A phenylalanine set in a β-sheet, with valine and tyrosine nearby and lysines and glutamates around them, marked this site on acyl-coenzyme A thioesterase THEM4 from Carboxydothermus. The binder was a 120-residue nanobody. All structures and binding effects here were predicted, and none was measured.

Target sequence: MNEEEKSPNYCFACGKDNPYGLKLEFSYINDEAVAEFTARPEHQGYNGVMHGGLIATLLDEAMAQWLSFNGVRAVTAEMSIKFKKPVPIGVPLTVKGKMIYKKRKIYEMEGYVFGPEEQILAFAVAKFWQTEGEK

Starting nanobody: QVQLVESGGGLVQAGGSLRLSCAASGSISDLDIVGWYRQAPGKQREVVATSIDEDNAMYADSVKGRFTISRDNDKNTVDLQMNNLKPEDTADYYCRAVRLSKRGSVFEYWGQGTQVTVSS

Backbone model:
Amino acid sequence: MNEEEKSPNYCFACGKDNPYGLKLEFSYINDEAVAEFTARPEHQGYNGVMHGGLIATLLDEAMAQWLSFNGVRAVTAEMSIKFKKPVPIGVPLTVKGKMIYKKRKIYEMEGYVFGPEEQILAFAVAKFWQTEGEK
Amino acid sequence: QVQLVESGGGLVQAGGSLRLSCAASGSISDLDIVGWYRQAPGKQREVVATSIDEDNAMYADSVKGRFTISRDNDKNTVDLQMNNLKPEDTADYYCRAVRLSKRGSVFEYWGQGTQVTVSS
Repeated sequence: MNEEEKSPNYCFACGKDNPYGLKLEFSYINDEAVAEFTARPEHQGYNGVMHGGLIATLLDEAMAQWLSFNGVRAVTAEMSIKFKKPVPIGVPLTVKGKMIYKKRKIYEMEGYVFGPEEQILAFAVAKFWQTEGEK
Repeated sequence: QVQLVESGGGLVQAGGSLRLSCAASGSISDLDIVGWYRQAPGKQREVVATSIDEDNAMYADSVKGRFTISRDNDKNTVDLQMNNLKPEDTADYYCRAVRLSKRGSVFEYWGQGTQVTVSS
């Protein structure tokens, strides 16, 4: 199985070939998708903190990666995000995604961004819609 | 440890209303995600409503416009107002809460459930 079949090479979140991408690498551990990430200066919104839209990208990708590890292709239908604390640039983060419940083609997902002291910085709940042609 | 206890279930005619309450042993302000789920006989449990704060809630398509999740700080409950009830709303209803600790732990709590029966 080649790398293109596992991960789109130009995906902004996980694509290894996207020069502007985040290059997230997820592992599947204890039924969660887990990645480490350290934001760079070019990811900031307000000075010294990560842009909220990019925090949303971390959360969305973590939940999507859980689905991918479980053989499900899906699109994000709805997401609700809580930004609890600023996410500093240059600080290692742990990003996690997990499935809560499935009903037919709708997956309810949760995502979390933890700081280096395991403090919660942001989290999301979301609905993902499984695409017809791929399962 | 948080204990969740649901109340307010019962028998109601179609078109009627019920208000479910989920009492928490600790302060509901310490809960990050709260929600209501339901399970009809022989069916998989499904989400009904999820709330991440007082202003943000997501609903199953089948209940949008009829159900409202809310947090009642005075009673320390998570409530589900169910209006215009239909027979297909018949199910056991469960309260769920998530507390995200400062040490990165995700604590999930479930109530024991309350039964709602909607007669036609």

Numbering is sequential along each chain and follows no antibody scheme. The nanobody's three CDRs converged on that phenylalanine, target F123, while its framework reached target Y101, K103 and E108.

## Step 1: CDR2 and CDR3

T50Y and Y59W in CDR2 came with S101N in CDR3. T50 had hydrogen-bonded to target E108 and rested on V125, the Y59 backbone had bonded to target K127, and S101 had grazed target E118. Predicted affinity after these substitutions was greatly reduced. No reliable complex emerged, perhaps because tyrosine crowded the space threonine had occupied.

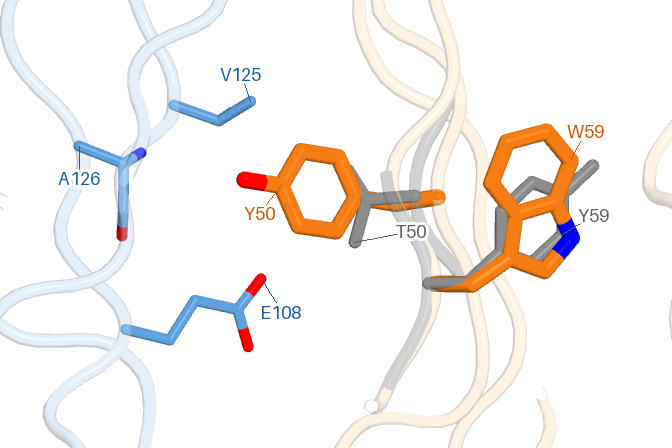
T50Y and Y59W are overlaid on the earlier pose near target E108, V125 and A126, with old side chains gray, new ones orange and target residues blue. Throughout, dashed lines are the polar contacts of just the one model drawn; the description keeps to bonds found in a majority of the models.

## Step 2: CDR1 and CDR3

V34L in CDR1 accompanied R99Q and K102S in CDR3. V34 and R99 had lacked steady contacts, and binder K102 had only brushed target E117, E118 and Q119. For predicted binding, the set was beneficial, and it became the running best. The new residues added no contacts and framework R45 lost its hydrogen bond to target Y101, so the interface did not explain the gain.

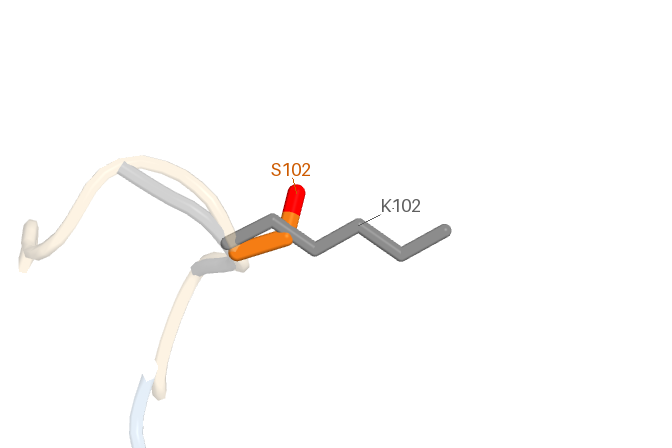
Binder K102S is shown, with no target residue near enough to draw.

## Step 3: CDR1 and CDR2

D32N and I33K in CDR1 joined Y59F. D32 had formed a salt bridge with target K84 and leaned on F123, I33 had covered target E110, F123 and V125, and Y59 had its backbone bond. Introduced into this binder, they were a large predicted setback. The pose became uncertain, plausibly because a charge pair was removed and lysine faced a largely hydrophobic patch.

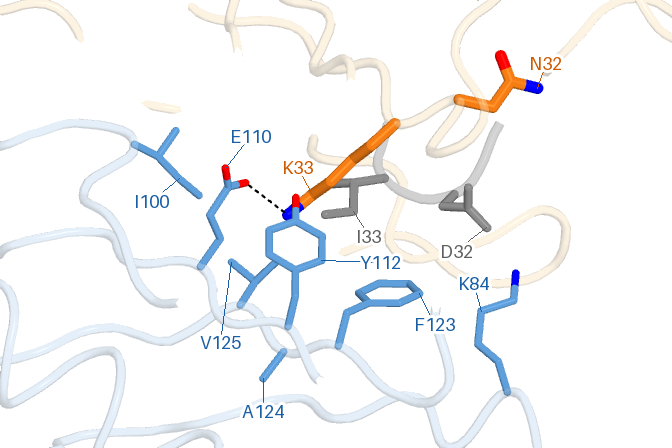
I33K and D32N appear with target K84, E110, F123 and V125.

## Step 4: CDR3

S102D, R103E and G104S changed neighboring residues. S102 and R103 had skimmed target E118, to which G104 had made a backbone-to-backbone hydrogen bond. Carrying them, the binder was predicted to bind much like the running best, which stayed. S104 kept that bond, added another and nestled against target F114, while D102 lost contact and E103 remained marginal. Added acids near a glutamate may have offset any benefit.

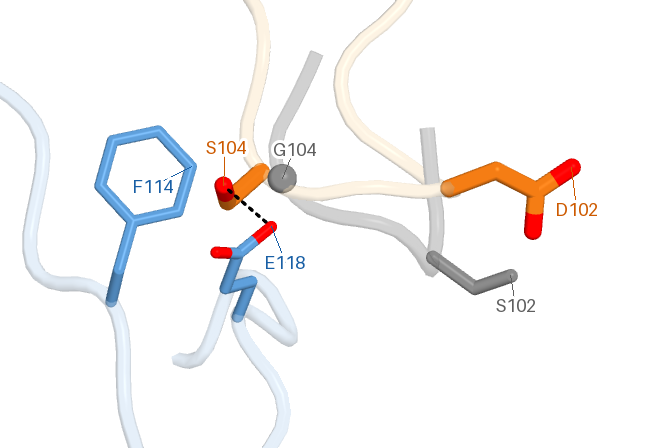
G104S and S102D appear with target F114 and E118.

## Step 5: All three loops

D32S and D53N were combined with G104S. D32 had paired with target K84, D53 in CDR2 with target K82, and G104 had bonded to target E118. Relative to the running best, the set was predicted to be strongly detrimental. Both salt bridges vanished, probably outweighing the contacts S104 made with target K96, F114 and E118.

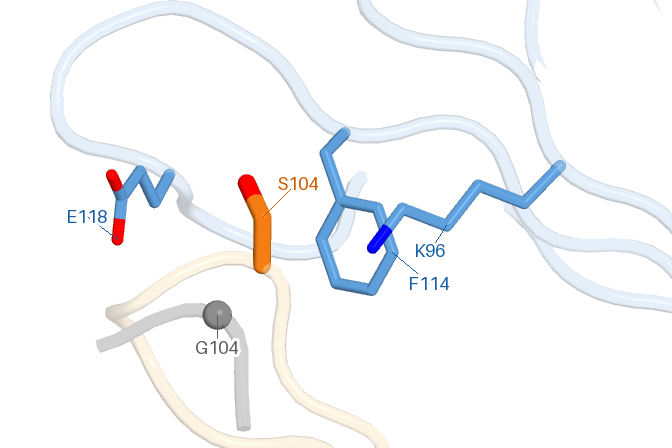
G104S is shown beside target K96, F114 and E118.

## Step 6: All three loops

D32N returned with M58D and V106I. D32 had bridged to target K84, M58 in CDR2 had lain across target E78, S80 and V125 through K127, and V106 in CDR3 had touched target Y112. The modelled interaction lost much of its strength. I106 kept its contact, but N32 lost the salt bridge, D58 sat near target E78, and framework D61 and K64 lost their salt bridges. Repulsion between the acids likely compounded the lost charge pairs.

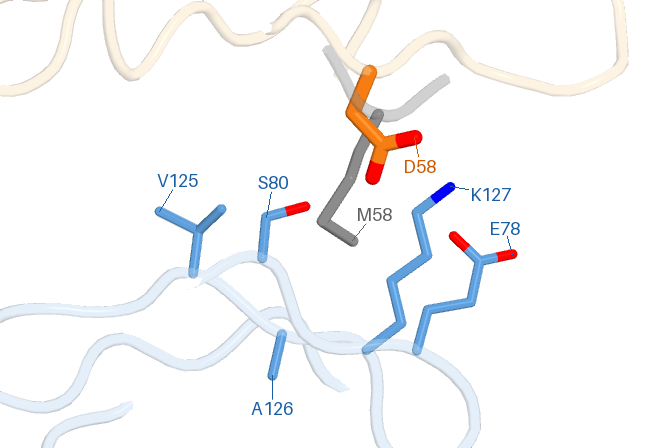
M58D is shown among target E78, S80, V125 and K127.

## Step 7: CDR2 and CDR3

T50V, M58R and G104S replaced the hydroxyl bonded to target E108, the methionine spanning the sheet and the glycine beside target E118. Predicted affinity was essentially unchanged, and the set was not kept. V50 still met target V125, R58 formed salt bridges with target E78 and E108, and S104 only grazed target K96. The new bridges may have compensated for lost packing and hydrogen bonds.

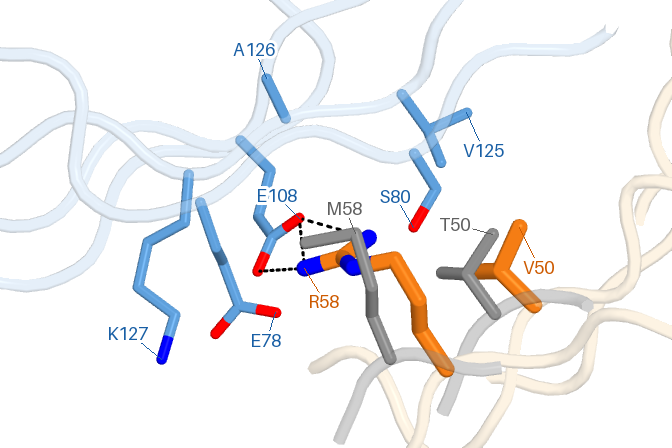
M58R and T50V appear with target E78, S80, E108 and V125.

## Step 8: CDR2 and CDR3

I52Q came with M58Q and R103Y. I52 in CDR2 had sat against target S80, I81, F123 and V125, sharing that surface with M58, while R103 had been peripheral. For computed binding, the set was very harmful. No dependable pose remained, suggesting that polar amides were poor replacements for hydrophobic packing.

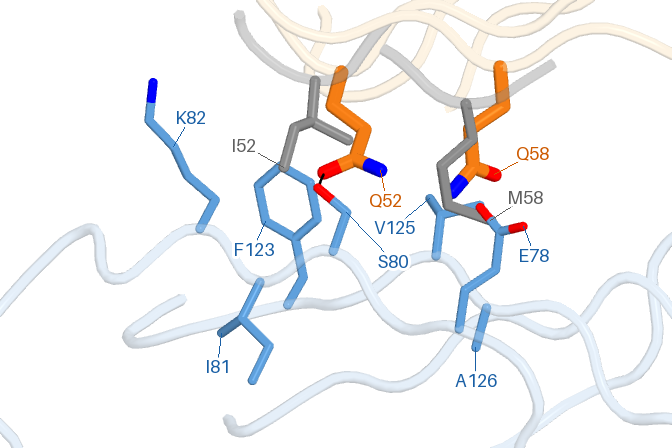
I52Q and M58Q appear with target E78, S80, F123 and V125.

## Step 9: CDR1 and CDR3

D32E, L100R and S102P followed. L100 in CDR3 had nestled among target Y112, I120 and F123, D32 had paired with target K84, and S102 had made little contact. In this binder they were a severe setback for predicted binding. The complex could not be placed reliably. Arginine in a hydrophobic patch was a plausible cause, though the longer acid or proline could have contributed.

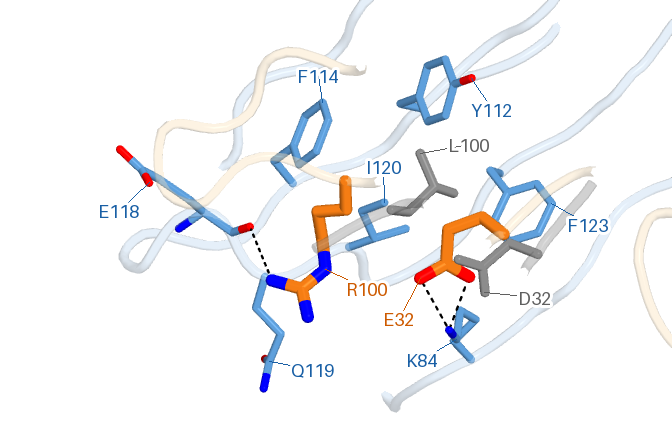
L100R and D32E appear with target K84, Y112, I120 and F123.

## Step 10: CDR2 and CDR3

T50W, Y59P and V106Y replaced residues that had contacted target E108 and V125, K127, and Y112, respectively. Carrying them, the binder was predicted to bind far worse than the running best. It found no convincing pose. The rings may have been too bulky, and proline may have disturbed the backbone.

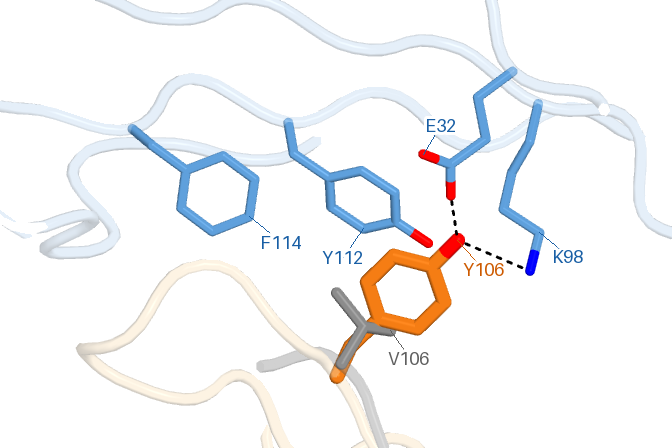
V106Y is shown near target E32, K98, Y112 and F114.

## Step 11: All three loops

D32Y and I52Y accompanied R103P. D32 and I52 had both touched target F123, while R103 had brushed target E118. The set was expected to be highly detrimental relative to the running best. The binding geometry was unresolved, but removing the partner of target K84 and crowding the sheet were reasonable explanations.

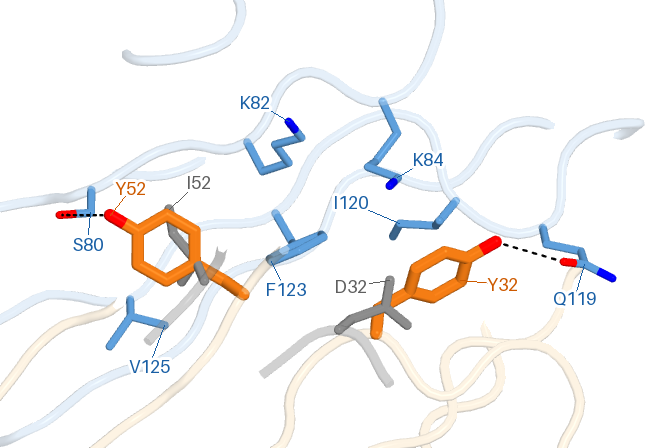
I52Y and D32Y appear with target K82, K84, F123 and V125.

## Step 12: CDR2 and CDR3

D53Q, L100R and S101D altered the partner of target K82, the leucine against target Y112, I120 and F123, and a serine near target E118. The predicted interaction weakened sharply. No trustworthy pose was found. As in steps 5 and 9, neutralizing the aspartate or charging the hydrophobic contact could have been responsible.

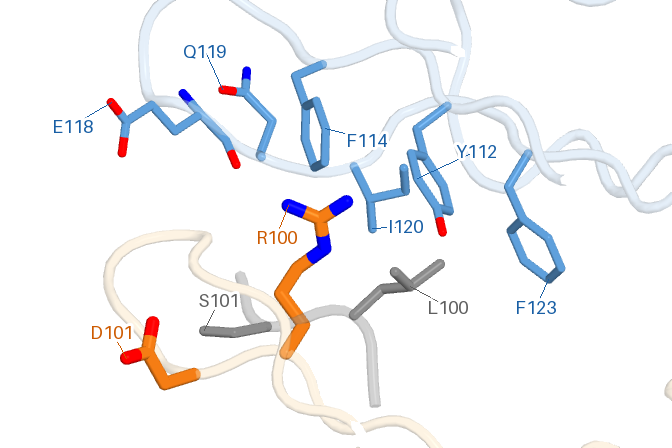
L100R and S101D are overlaid on the earlier pose near target Y112, E118, I120 and F123.

## Step 13: CDR3

S101L, R103S and G104S came together. S101 and R103 had scarcely reached target E118, while G104 had bonded to its backbone. Predicted affinity improved, giving a new running best. S103 hydrogen-bonded to target K96 and E118, took over the backbone pairing and lay against target F114. S104 also bonded to target E118, L101 stayed peripheral, and V106 left target Y112. Since earlier sets containing G104S had brought no gain, the S103 network seemed the likelier cause, though it was never isolated.

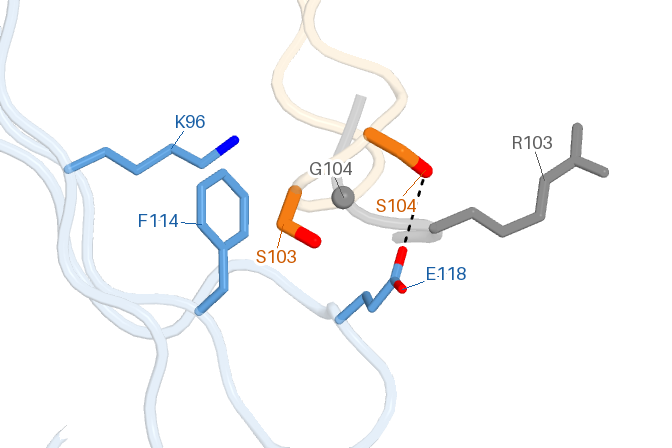
R103S and G104S appear with target K96, F114 and E118, with the old binder overlaid on the new pose.

## Step 14: CDR2 and CDR3

E54S and D55G in CDR2 joined L100I. Neither acid had held a steady contact, while L100 had touched target Y112, I120 and F123. For modelled binding, the set was beneficial, and it was carried forward. Binder I100 kept those contacts and added target F114, N56 hydrogen-bonded to target S80, and Y37 settled against target E108. A better hydrophobic fit, a more flexible CDR2, or both may have helped.

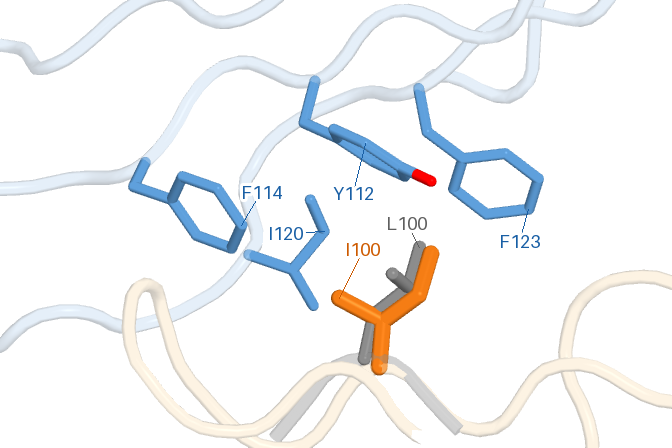
L100I is shown among target Y112, F114, I120 and F123.

## Step 15: CDR2 and CDR3

D53P, Y59F and S103D changed residues that had engaged target K82, K127, and the group of K96, F114 and E118, respectively. Introduced here, they were a major predicted setback. No reliable pose survived, possibly because target K82 lost its partner and a new acid faced target E118.

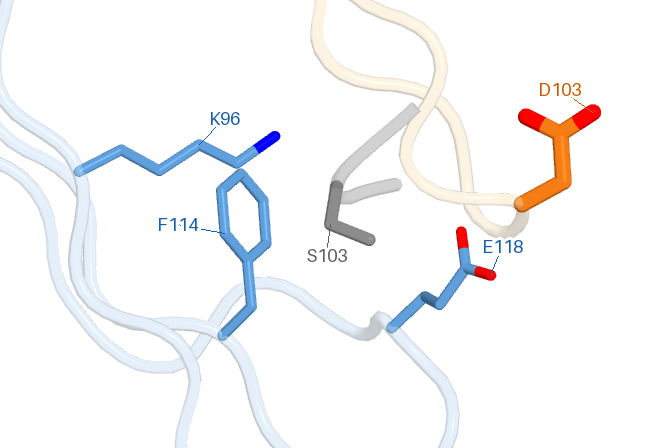
S103D is overlaid on the earlier pose beside target K96, F114 and E118.

## Step 16: CDR2 and CDR3

I52L and D53L came with L101Y. I52 had covered target S80 through K82, F123 and V125, D53 had bridged to target K82, and L101 had grazed target E118. With these substitutions, the binder was predicted to bind far worse than the running best. L52 kept the same neighbors and Y101 remained marginal, but L53 lost contact. The N56 bond to target S80 and the S103 backbone pairing with target E118 also disappeared. The missing salt bridge was the most plausible cause.

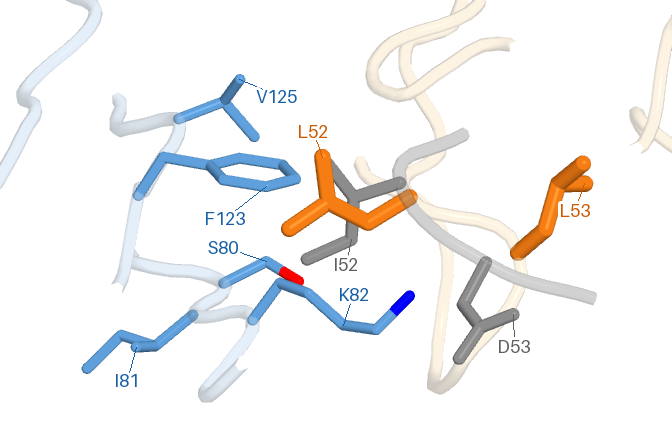
I52L and D53L appear with target S80, I81, K82, F123 and V125.

## What the predictions favored

The best design came from step 14 and was predicted to bind far better than the start, with a confidently modelled interface. It carried V34L, E54S, D55G, R99Q, L100I, S101L, K102S, R103S and G104S.

Final nanobody: QVQLVESGGGLVQAGGSLRLSCAASGSISDLDILGWYRQAPGKQREVVATSIDSGNAMYADSVKGRFTISRDNDKNTVDLQMNNLKPEDTADYYCRAVQILSSSSVFEYWGQGTQVTVSS

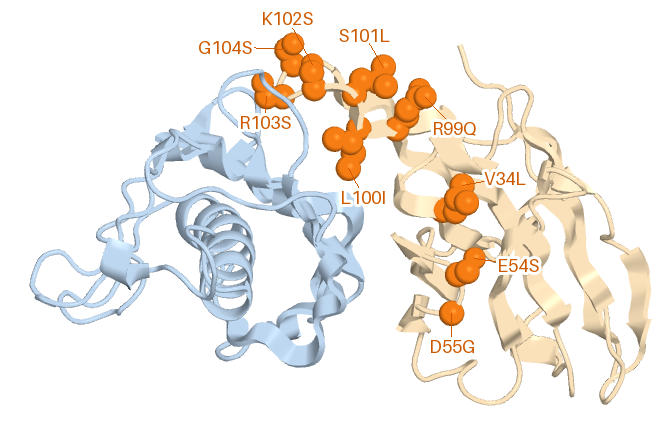
The final complex shows the target in pale blue and the binder in pale orange, with side chains changed from the start as orange spheres.

Because substitutions came in threes, preferences at single positions remained inferences. The predictions favored aliphatic side chains at binder positions 33, 52 and 100, all isoleucine in the end, around target F123. They also favored binder D32 and D53 opposite target K84 and K82, as every set replacing either fared far worse. Binder E46, D61 and R96 supplied further salt bridges but were never varied.

Small polar residues at binder positions 103 and 104 suited the surface around target E118. Position 50 appeared to need a compact side chain, and position 58 accepted methionine or, alongside V50, arginine. The predictions disfavored sets that put aromatic bulk at binder positions 50 or 52, polar or charged groups on the hydrophobic center, or an acid beside target E78.